Target, a bacterial DUF3368 domain-containing protein (possibly just one domain of it): MPEGCVVDTSCLIVLDKVGLLSLLCEVYKVIYLPKSVVKEFGENLLPKCIRVIEVSSPLVRIFTDELNLGLGEAETIAYAYEQGMEAVIDDAKARKVAQKLSVKLTGTIGILIKAEKKGVIESSYQVVLKLKETGFRVSDDIVGKLKEK

Starting design, an 83-residue minibinder: NNFGEYFNLIFEAEDEDETSAENILKRIFIHLAREQGVSPEELLRQQVEEQGGDFESEEEIFYRYIPYAIPRLLRLSRAARAQ

This is the structural model for those sequences.
């Protein structure tokens, strides 16, 4: 079981929409959330493994001001980079920036795959189909790969 | 002299892909240099000297000197803000 990861707002919102927010604590021992991500997510109930962190890295300003990333994305990448921690990010541009900095990276679908491997959910494919109904974008290539499992 | 001309060639070149590894590393490095009150060129020269004395290629800049320097510069920035 991986020790922990830092998570951006989009994953929280997506999992909450399908009632699977608790999966985060089944896949990781600790979930780190930047304070801005908690503020953006709102007053929703947070799983017990969540630890709120404050990110003061100068990377945050560079990512927001020079690379035009959202604040939650910038804090997530900066924390992951400085701590050597996996980041959970779904936005394509933010993922590209994290990848170019060699940050260990996954997304909401990656979490579902890990949960399926652990037996916490029966089918990542079925969950992704439900996510698509809520407006979550996923490539047909990825959907096809999940179906073939 | 030659270093300065080479620096300008590499660092002032336009990069159409704002998310290239080189562009991201360059922007981080420039920002951290300015935070310390040092020109990016002078900071790079210091990193080259500290890490072994010479560079011969753009590859060493973006895959040796800058990546090695960034974590150290971030630690210095955190220490300064904690004052």
């Amino acid at each position: 079981m991986p020790e922990g990861c830092v998570v951006d707002t989009s994953c929280l919102i997506v999992l909450d929409k399908v009632g699977l927010l608790s999966l985060l604590c089944e896949v990781y021992k600790v979930i780190y959330l930047p304070k801005s991500v908690v503020k953006e997510f709102g007053e929703n109930l947070l799983p017990k493994c969540i630890r709120v962190i404050e990110v003061s890295s100068p990377l945050v300003r560079i990512f927001t001001d020079e690379l035009n990333l959202g604040l939650g994305e910038a804090e997530t990448i900066a924390y992951a980079y400085e701590q050597g921690m996996e980041a959970v990010i779904d936005d394509a541009k933010a993922r590209k920036v994290a990848q170019k900095l060699s940050v260990k990276l996954t997304g909401t679908i990656g979490i579902l795959i890990k949960a399926e491997k652990k037996g916490v959910i029966e089918s990542s494919y079925q969950v992704v189909l439900k996510l698509k109904e809520t407006g979550f974008r996923v490539s047909d290539d990825i959907v096809g790969k999940l179906k073939e499992k | 002299n030659n270093f300065g001309e080479y620096f300008n060639l590499i660092f002032e070149a336009e990069d159409e892909d704002e998310t290239s590894a080189e562009n991201i590393l360059k922007r981080i490095f420039i920002h951290l240099a300015r935070e310390q009150g040092v020109s990016p060129e002078e900071l790079l020269r210091q990193q080259v000297e500290e890490q072994g004395g010479d560079f011969e290629s753009e590859e060493e800049i973006f895959y040796r000197y800058i990546p090695y320097a960034i974590p150290r510069l971030l630690r210095l920035s955190r220490a300064a803000r904690a004052q």

The site is mostly helical. Target P58, L59, I62, F63, L67, Y81, V97 and L101 offer nonpolar surface, with acidic E66 and E82 and basic R61, K93, K96 and K100 around them. The binder meets it with helix 2, the preceding loop and helix 4. All structures and binding effects here are computed, and none has been measured.

## Mutant 1: Q51A + L74F

Q51A + L74F is predicted to bind worse than the starting design. Binder L74, on helix 4, rests against target P58, L59, Y81 and E82, while Q51 has no lasting contact. An aromatic ring may fit poorly in the leucine's place, but the mutant cannot be docked reliably, and the two swaps are not separated.

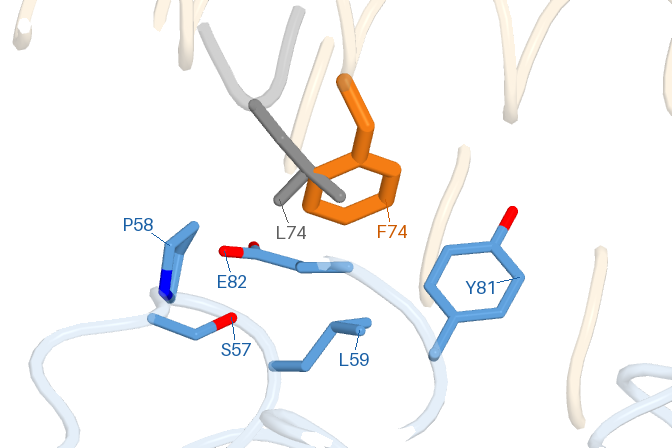
L74F near target P58, L59, Y81 and E82, with the old side chain gray, the new one orange and target residues blue. Throughout, dashed lines are the polar contacts of just the one model drawn; the discussion ignores those that don't recur across predictions.

## Mutant 2: E49R + L74Y

E49R + L74Y underperforms in silico. Binder E49, on helix 3, makes no stable contact, so suspicion falls on the second aromatic tried at 74. With the binding mode again uncertain, crowding remains an inference.

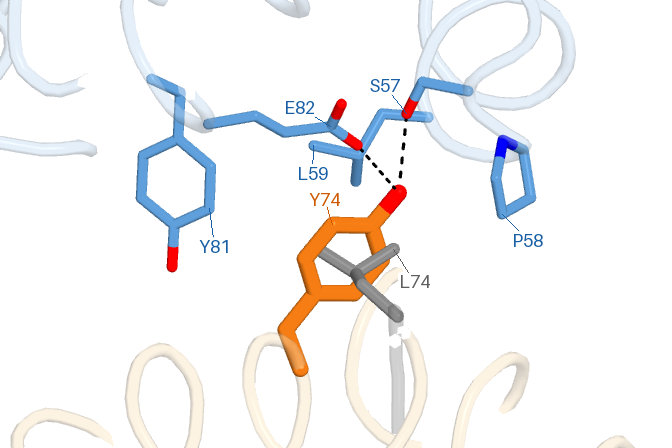
L74Y beside target P58, L59, Y81 and E82.

## Mutant 3: S77Y

S77Y gives a predicted loss. Binder S77, on helix 4, only grazes target P58. Tyrosine is much larger, but the mutant has no dependable placement, so contacts cannot explain the result.

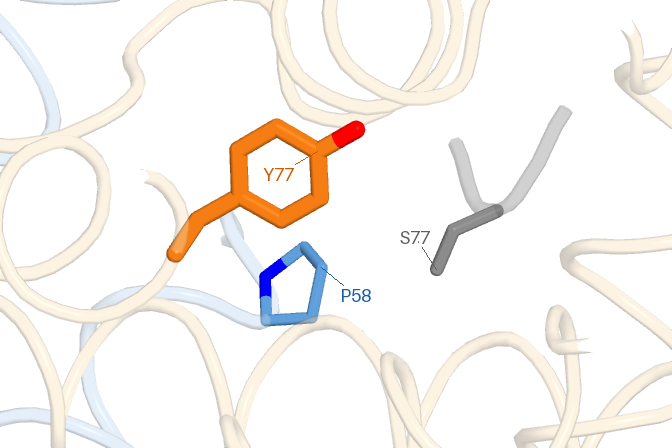
S77Y near target P58, with the mutant laid onto the earlier design's pose.

## Mutant 4: I70E

I70E is expected to reduce affinity. Binder I70 lies against target Y81, and the mutant's orientation is unresolved. A carboxylate is costly to strip of water and probably a poor substitute for a hydrocarbon against that ring.

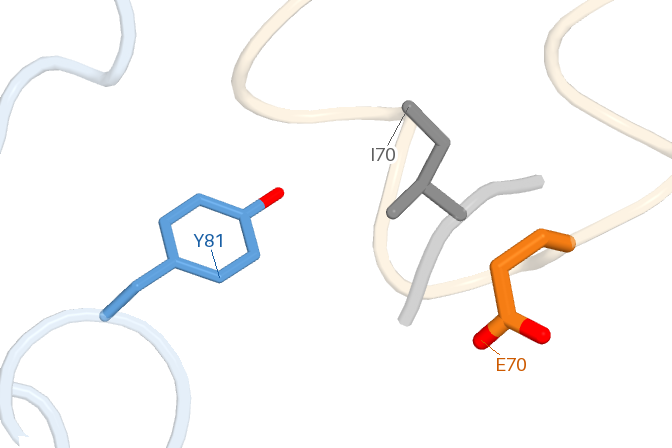
I70E next to target Y81.

## Mutant 5: H31G

H31G is predicted to bind better and becomes the running best. Binder H31, on helix 2, leans on target I62, whereas glycine merely brushes I62 and E66.

The neighbors rearrange. Binder R27 gains target L67, I28 trades L59 for F63, and L32 reaches I62, while I24 loses L101 and I70 loses Y81. Glycine usually destabilizes a helix, but removing the ring may let this one settle more favorably on the target.

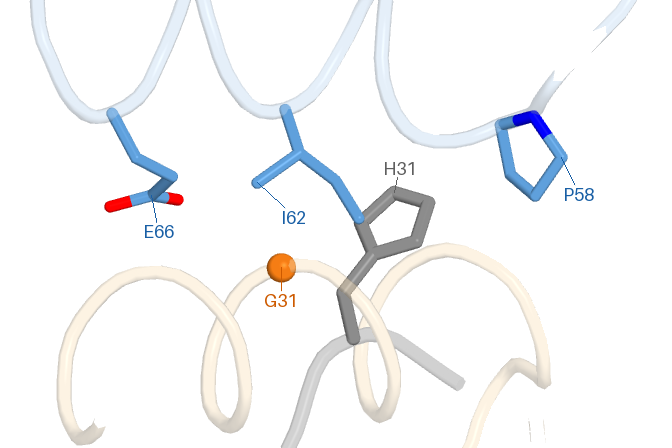
H31G near target P58, I62 and E66.

## Mutant 6: T19A + I24L + R27Q + R81A

T19A + I24L + R27Q + R81A is expected to be a weaker binder than the running best. A19 scarcely reaches target K96, and L24 keeps target L67 and K100 but loses V97. Removing binder R27 and R81 ends their salt bridges to target E66 and E82, respectively. Lost charge pairing and looser packing could both contribute, and no single swap can be blamed.

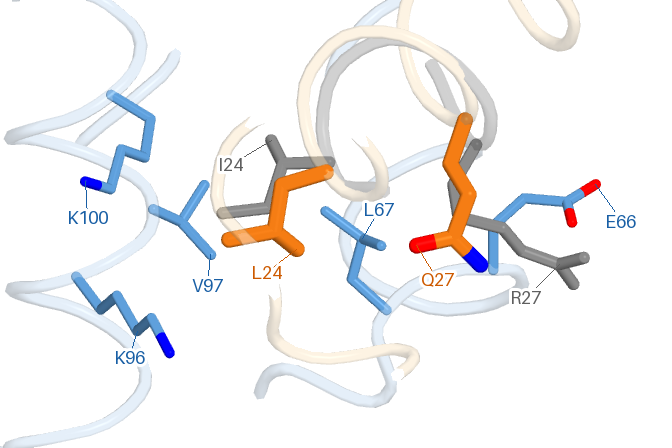
I24L and R27Q with target E66, L67, K96, V97 and K100.

## Mutant 7: L9R + Q36A

L9R + Q36A outperforms in silico, and both swaps are carried forward. Neither position engages the target before or after, so any effect is presumably indirect. Binder T19 gains a backbone hydrogen bond to target K96, L32 reaches L59 and I70 recovers Y81. Other contacts fade, including binder E18's salt bridge to target K93, leaving no clear explanation.

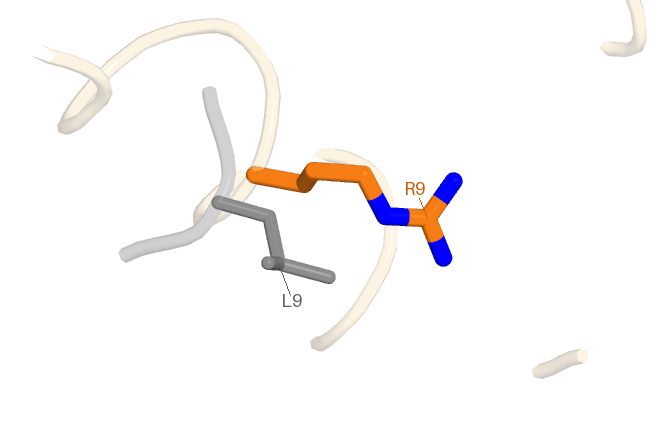
L9R, with no target residue close enough to be drawn.

## Mutant 8: S77Y

S77Y, now made on the running best, is expected to enhance affinity and is kept. Serine already contacts target P58 in this design, tyrosine does too, and binder E35 joins them. Aromatic rings often stack well on proline.

The same swap underperformed in mutant 3, before H31G, L9R and Q36A. Those changes may have positioned helix 4 to accommodate the ring, so a swap's value can depend on its background.

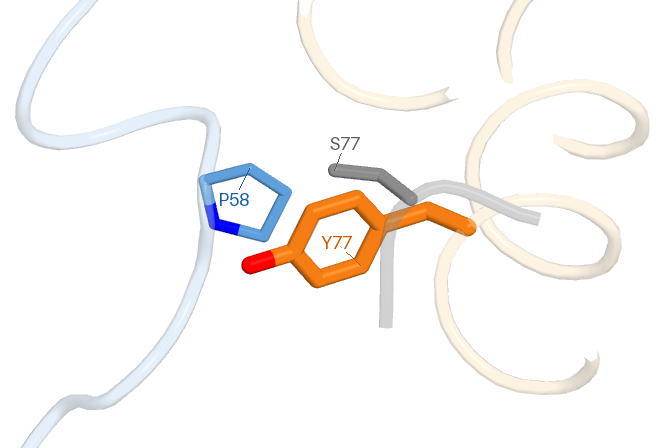
S77Y against target P58.

## Mutant 9: E18F + I24R + E35Q + Y77F

E18F + I24R + E35Q + Y77F brings a large predicted loss. In the running best, binder I24 nestles against target K96, V97 and K100, and E35 pairs with target R61. Arginine at 24 would put positive charge among lysines, and glutamine at 35 cannot form a salt bridge. Binder E18 only skims target N68, and F77 retains a ring. No trustworthy complex emerges to test these explanations.

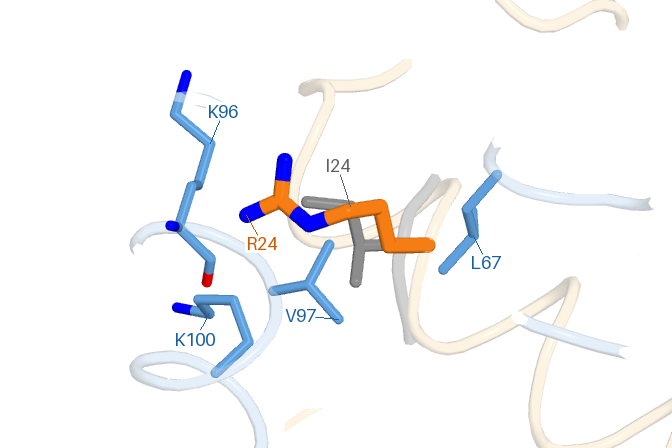
I24R near target L67, K96, V97 and K100, with the mutant laid onto the earlier design's pose.

## Mutant 10: I24F + E35W + P71F + L74Y

I24F + E35W + P71F + L74Y is predicted to bind far worse. Aromatics replace the binder's aliphatic contacts at 24 and 74, its partner for target R61, and a proline at the edge of target Y81. The combined bulk may keep the helices from seating, though the arrangement is too uncertain to tell.

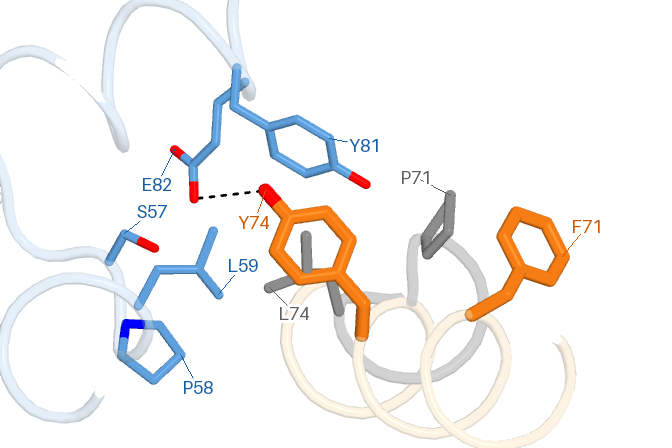
L74Y and P71F near target P58, L59, Y81 and E82.

## Mutant 11: L32M + L74K

L32M + L74K is expected to be a much weaker binder. Both binder leucines contact target P58 and L59, and both replacements let go of them. M32 retains only a glancing touch on target I62, while K74 stays against Y81 and E82. New contacts elsewhere, including binder E18's salt bridge to target K93, apparently cannot offset uncovering this nonpolar patch.

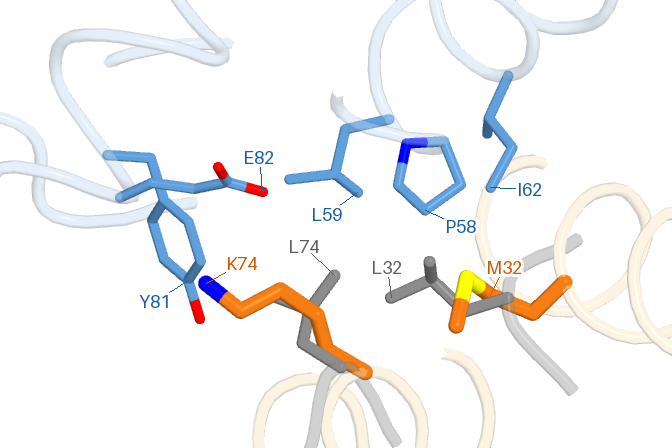
L74K and L32M with target P58, L59, I62, Y81 and E82.

## Mutant 12: E35F + Y63F + P71R + L74R

E35F + Y63F + P71R + L74R underperforms in silico. Binder R74 forms a salt bridge to target E82 and hydrogen bonds to the backbone of Y81 and E82, but abandons P58 and L59. F35 keeps target P58 and loses the bridge to R61. Binder positions 63 and 71 contribute little contact either way. The new polar bonds seem insufficient to repay the losses.

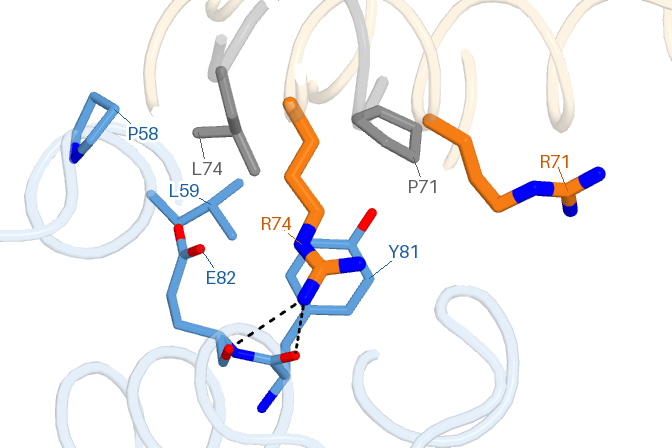
L74R and P71R near target P58, L59, Y81 and E82.

## Mutant 13: A21D + I30L + G53L + Y68R

A21D + I30L + G53L + Y68R yields a predicted gain, and all four swaps enter the running best. Binder A21 simply rests on target K100. Aspartate keeps that contact and adds salt bridges to K96 and K100, suiting this basic patch. Binder E18 also gains a hydrogen bond to target N68, and I24 regains L67. The other swapped positions make no sustained contact, so A21D is the likeliest contributor, although it is not tested alone.

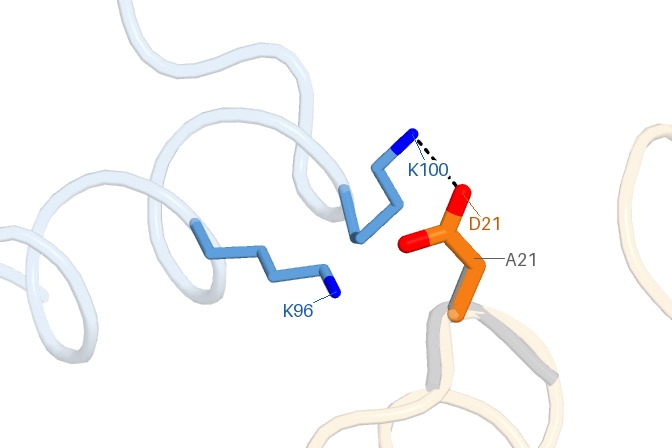
A21D with target K96 and K100.

## Mutant 14: L74A

L74A is expected to reduce affinity sharply. Alanine holds none of leucine's contacts with target P58, L59, Y81 and E82. This lone swap isolates the importance of binder position 74. Together with the aromatic and charged variants, it suggests a need for a medium-sized, nonpolar side chain.

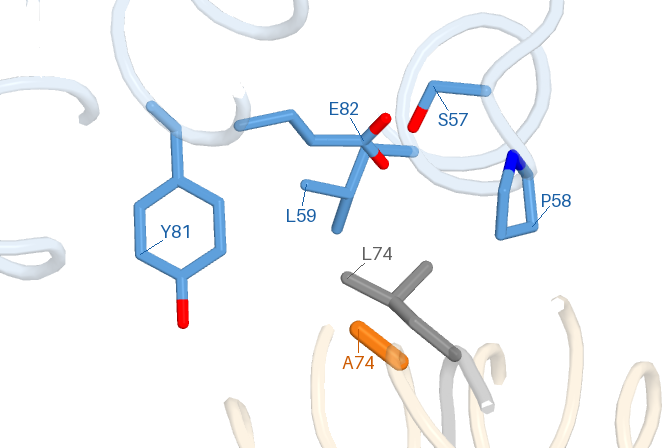
L74A facing target P58, L59, Y81 and E82.

## Mutant 15: I28V

I28V leaves predicted binding about the same, and the running best keeps isoleucine. Binder I28 sits against target F63, L67 and L101. The shorter valine touches these only lightly, along with L59 and I62, and binder D21 loses its bridge to target K96. The position appears to tolerate a slightly smaller branched residue.

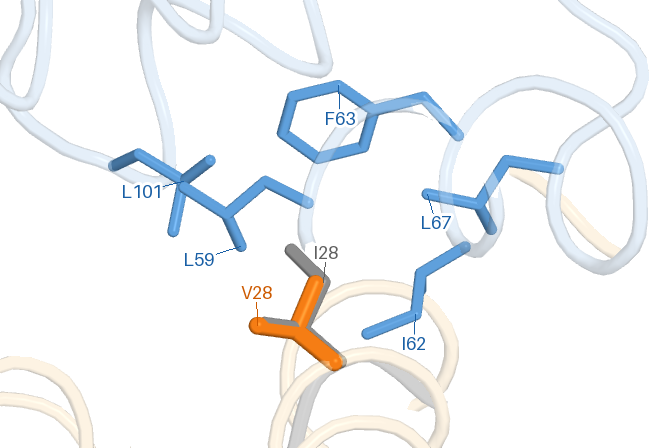
I28V among target L59, I62, F63, L67 and L101.

## Mutant 16: S20Q + D21N + E35Q + Y77L

S20Q + D21N + E35Q + Y77L is predicted to bind worse. Neutral N21 gives up the salt bridges to target K96 and K100. Q35 exchanges its bridge to target R61 for a hydrogen bond to the P58 backbone. L77 still contacts target P58, and Q20 loses serine's faint touch on K96. The result fits a preference for acids opposite these basic residues, without isolating either.

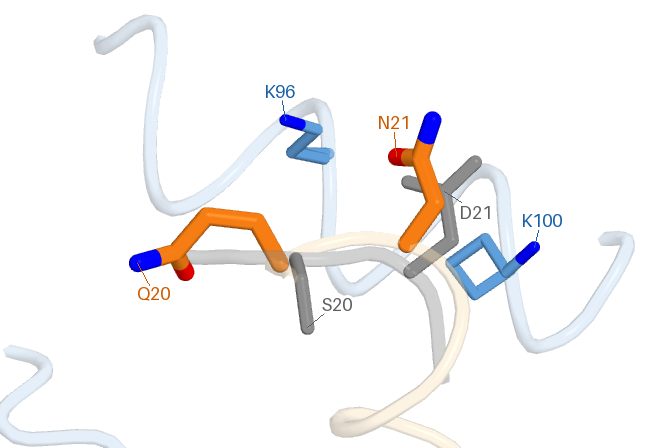
D21N and S20Q near target K96 and K100.

## Mutant 17: L25K + R27A + R34S + Y77F

L25K + R27A + R34S + Y77F underperforms by a wide margin in silico. Binder R27 hydrogen-bonds to the backbone of target E66 and R34 pairs with its carboxylate. Both links vanish, though A27 keeps target L67. K25 loses a marginal contact with target K100, while F77 stays on P58. Releasing E66 is a plausible cause, shared with the other changes.

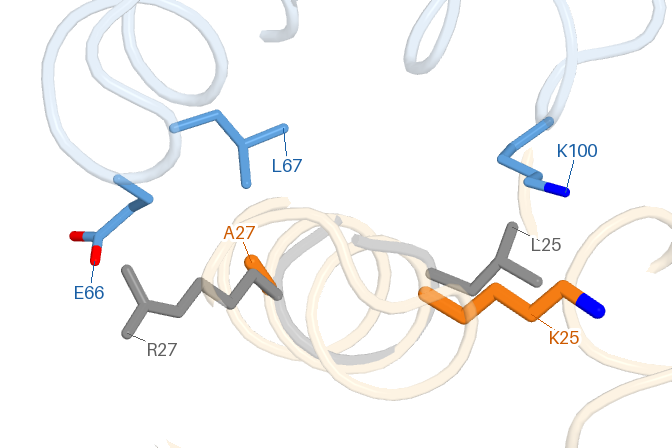
R27A and L25K near target E66, L67 and K100.

## What this target wants

The best design overall is mutant 13, carrying L9R + A21D + I30L + H31G + Q36A + G53L + Y68R + S77Y. It is predicted to bind far better than the start, with a confidently modelled interface.

Final sequence: NNFGEYFNRIFEAEDEDETSDENILKRIFLGLAREAGVSPEELLRQQVEEQGLDFESEEEIFYRYIPRAIPRLLRLYRAARAQ

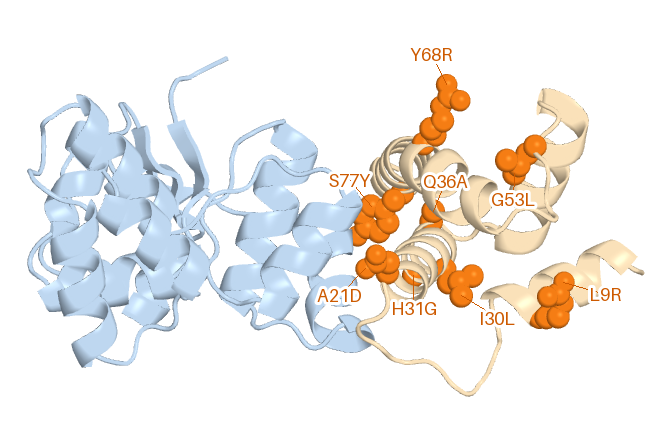
The final complex, with the target pale blue, the binder pale orange and side chains that differ from the start as orange spheres.

The predictions favor aliphatic side chains over the target's nonpolar surface. The clearest case is binder L74, which shares target P58 and L59 with L32. Binder I70 covers target Y81, I24 lies between L67 and V97, and isoleucine or valine at 28 faces F63, L67 and L101. Glycine is preferred to histidine at binder position 31, and tyrosine at 77 helps against target P58 only in the later background.

Around this core, the predictions favor complementary charge, although the evidence comes from combined swaps. Binder D21 faces target K96 and K100, E35 faces R61, and R27 and R34 hold E66. Binder R78 also pairs with target E82 but is never varied.

The changes to avoid, by these predictions, are alanine, aromatics or positive charges at binder position 74, glutamate at 70, and combinations that put bulk or charge at 24 or strip the charged rim.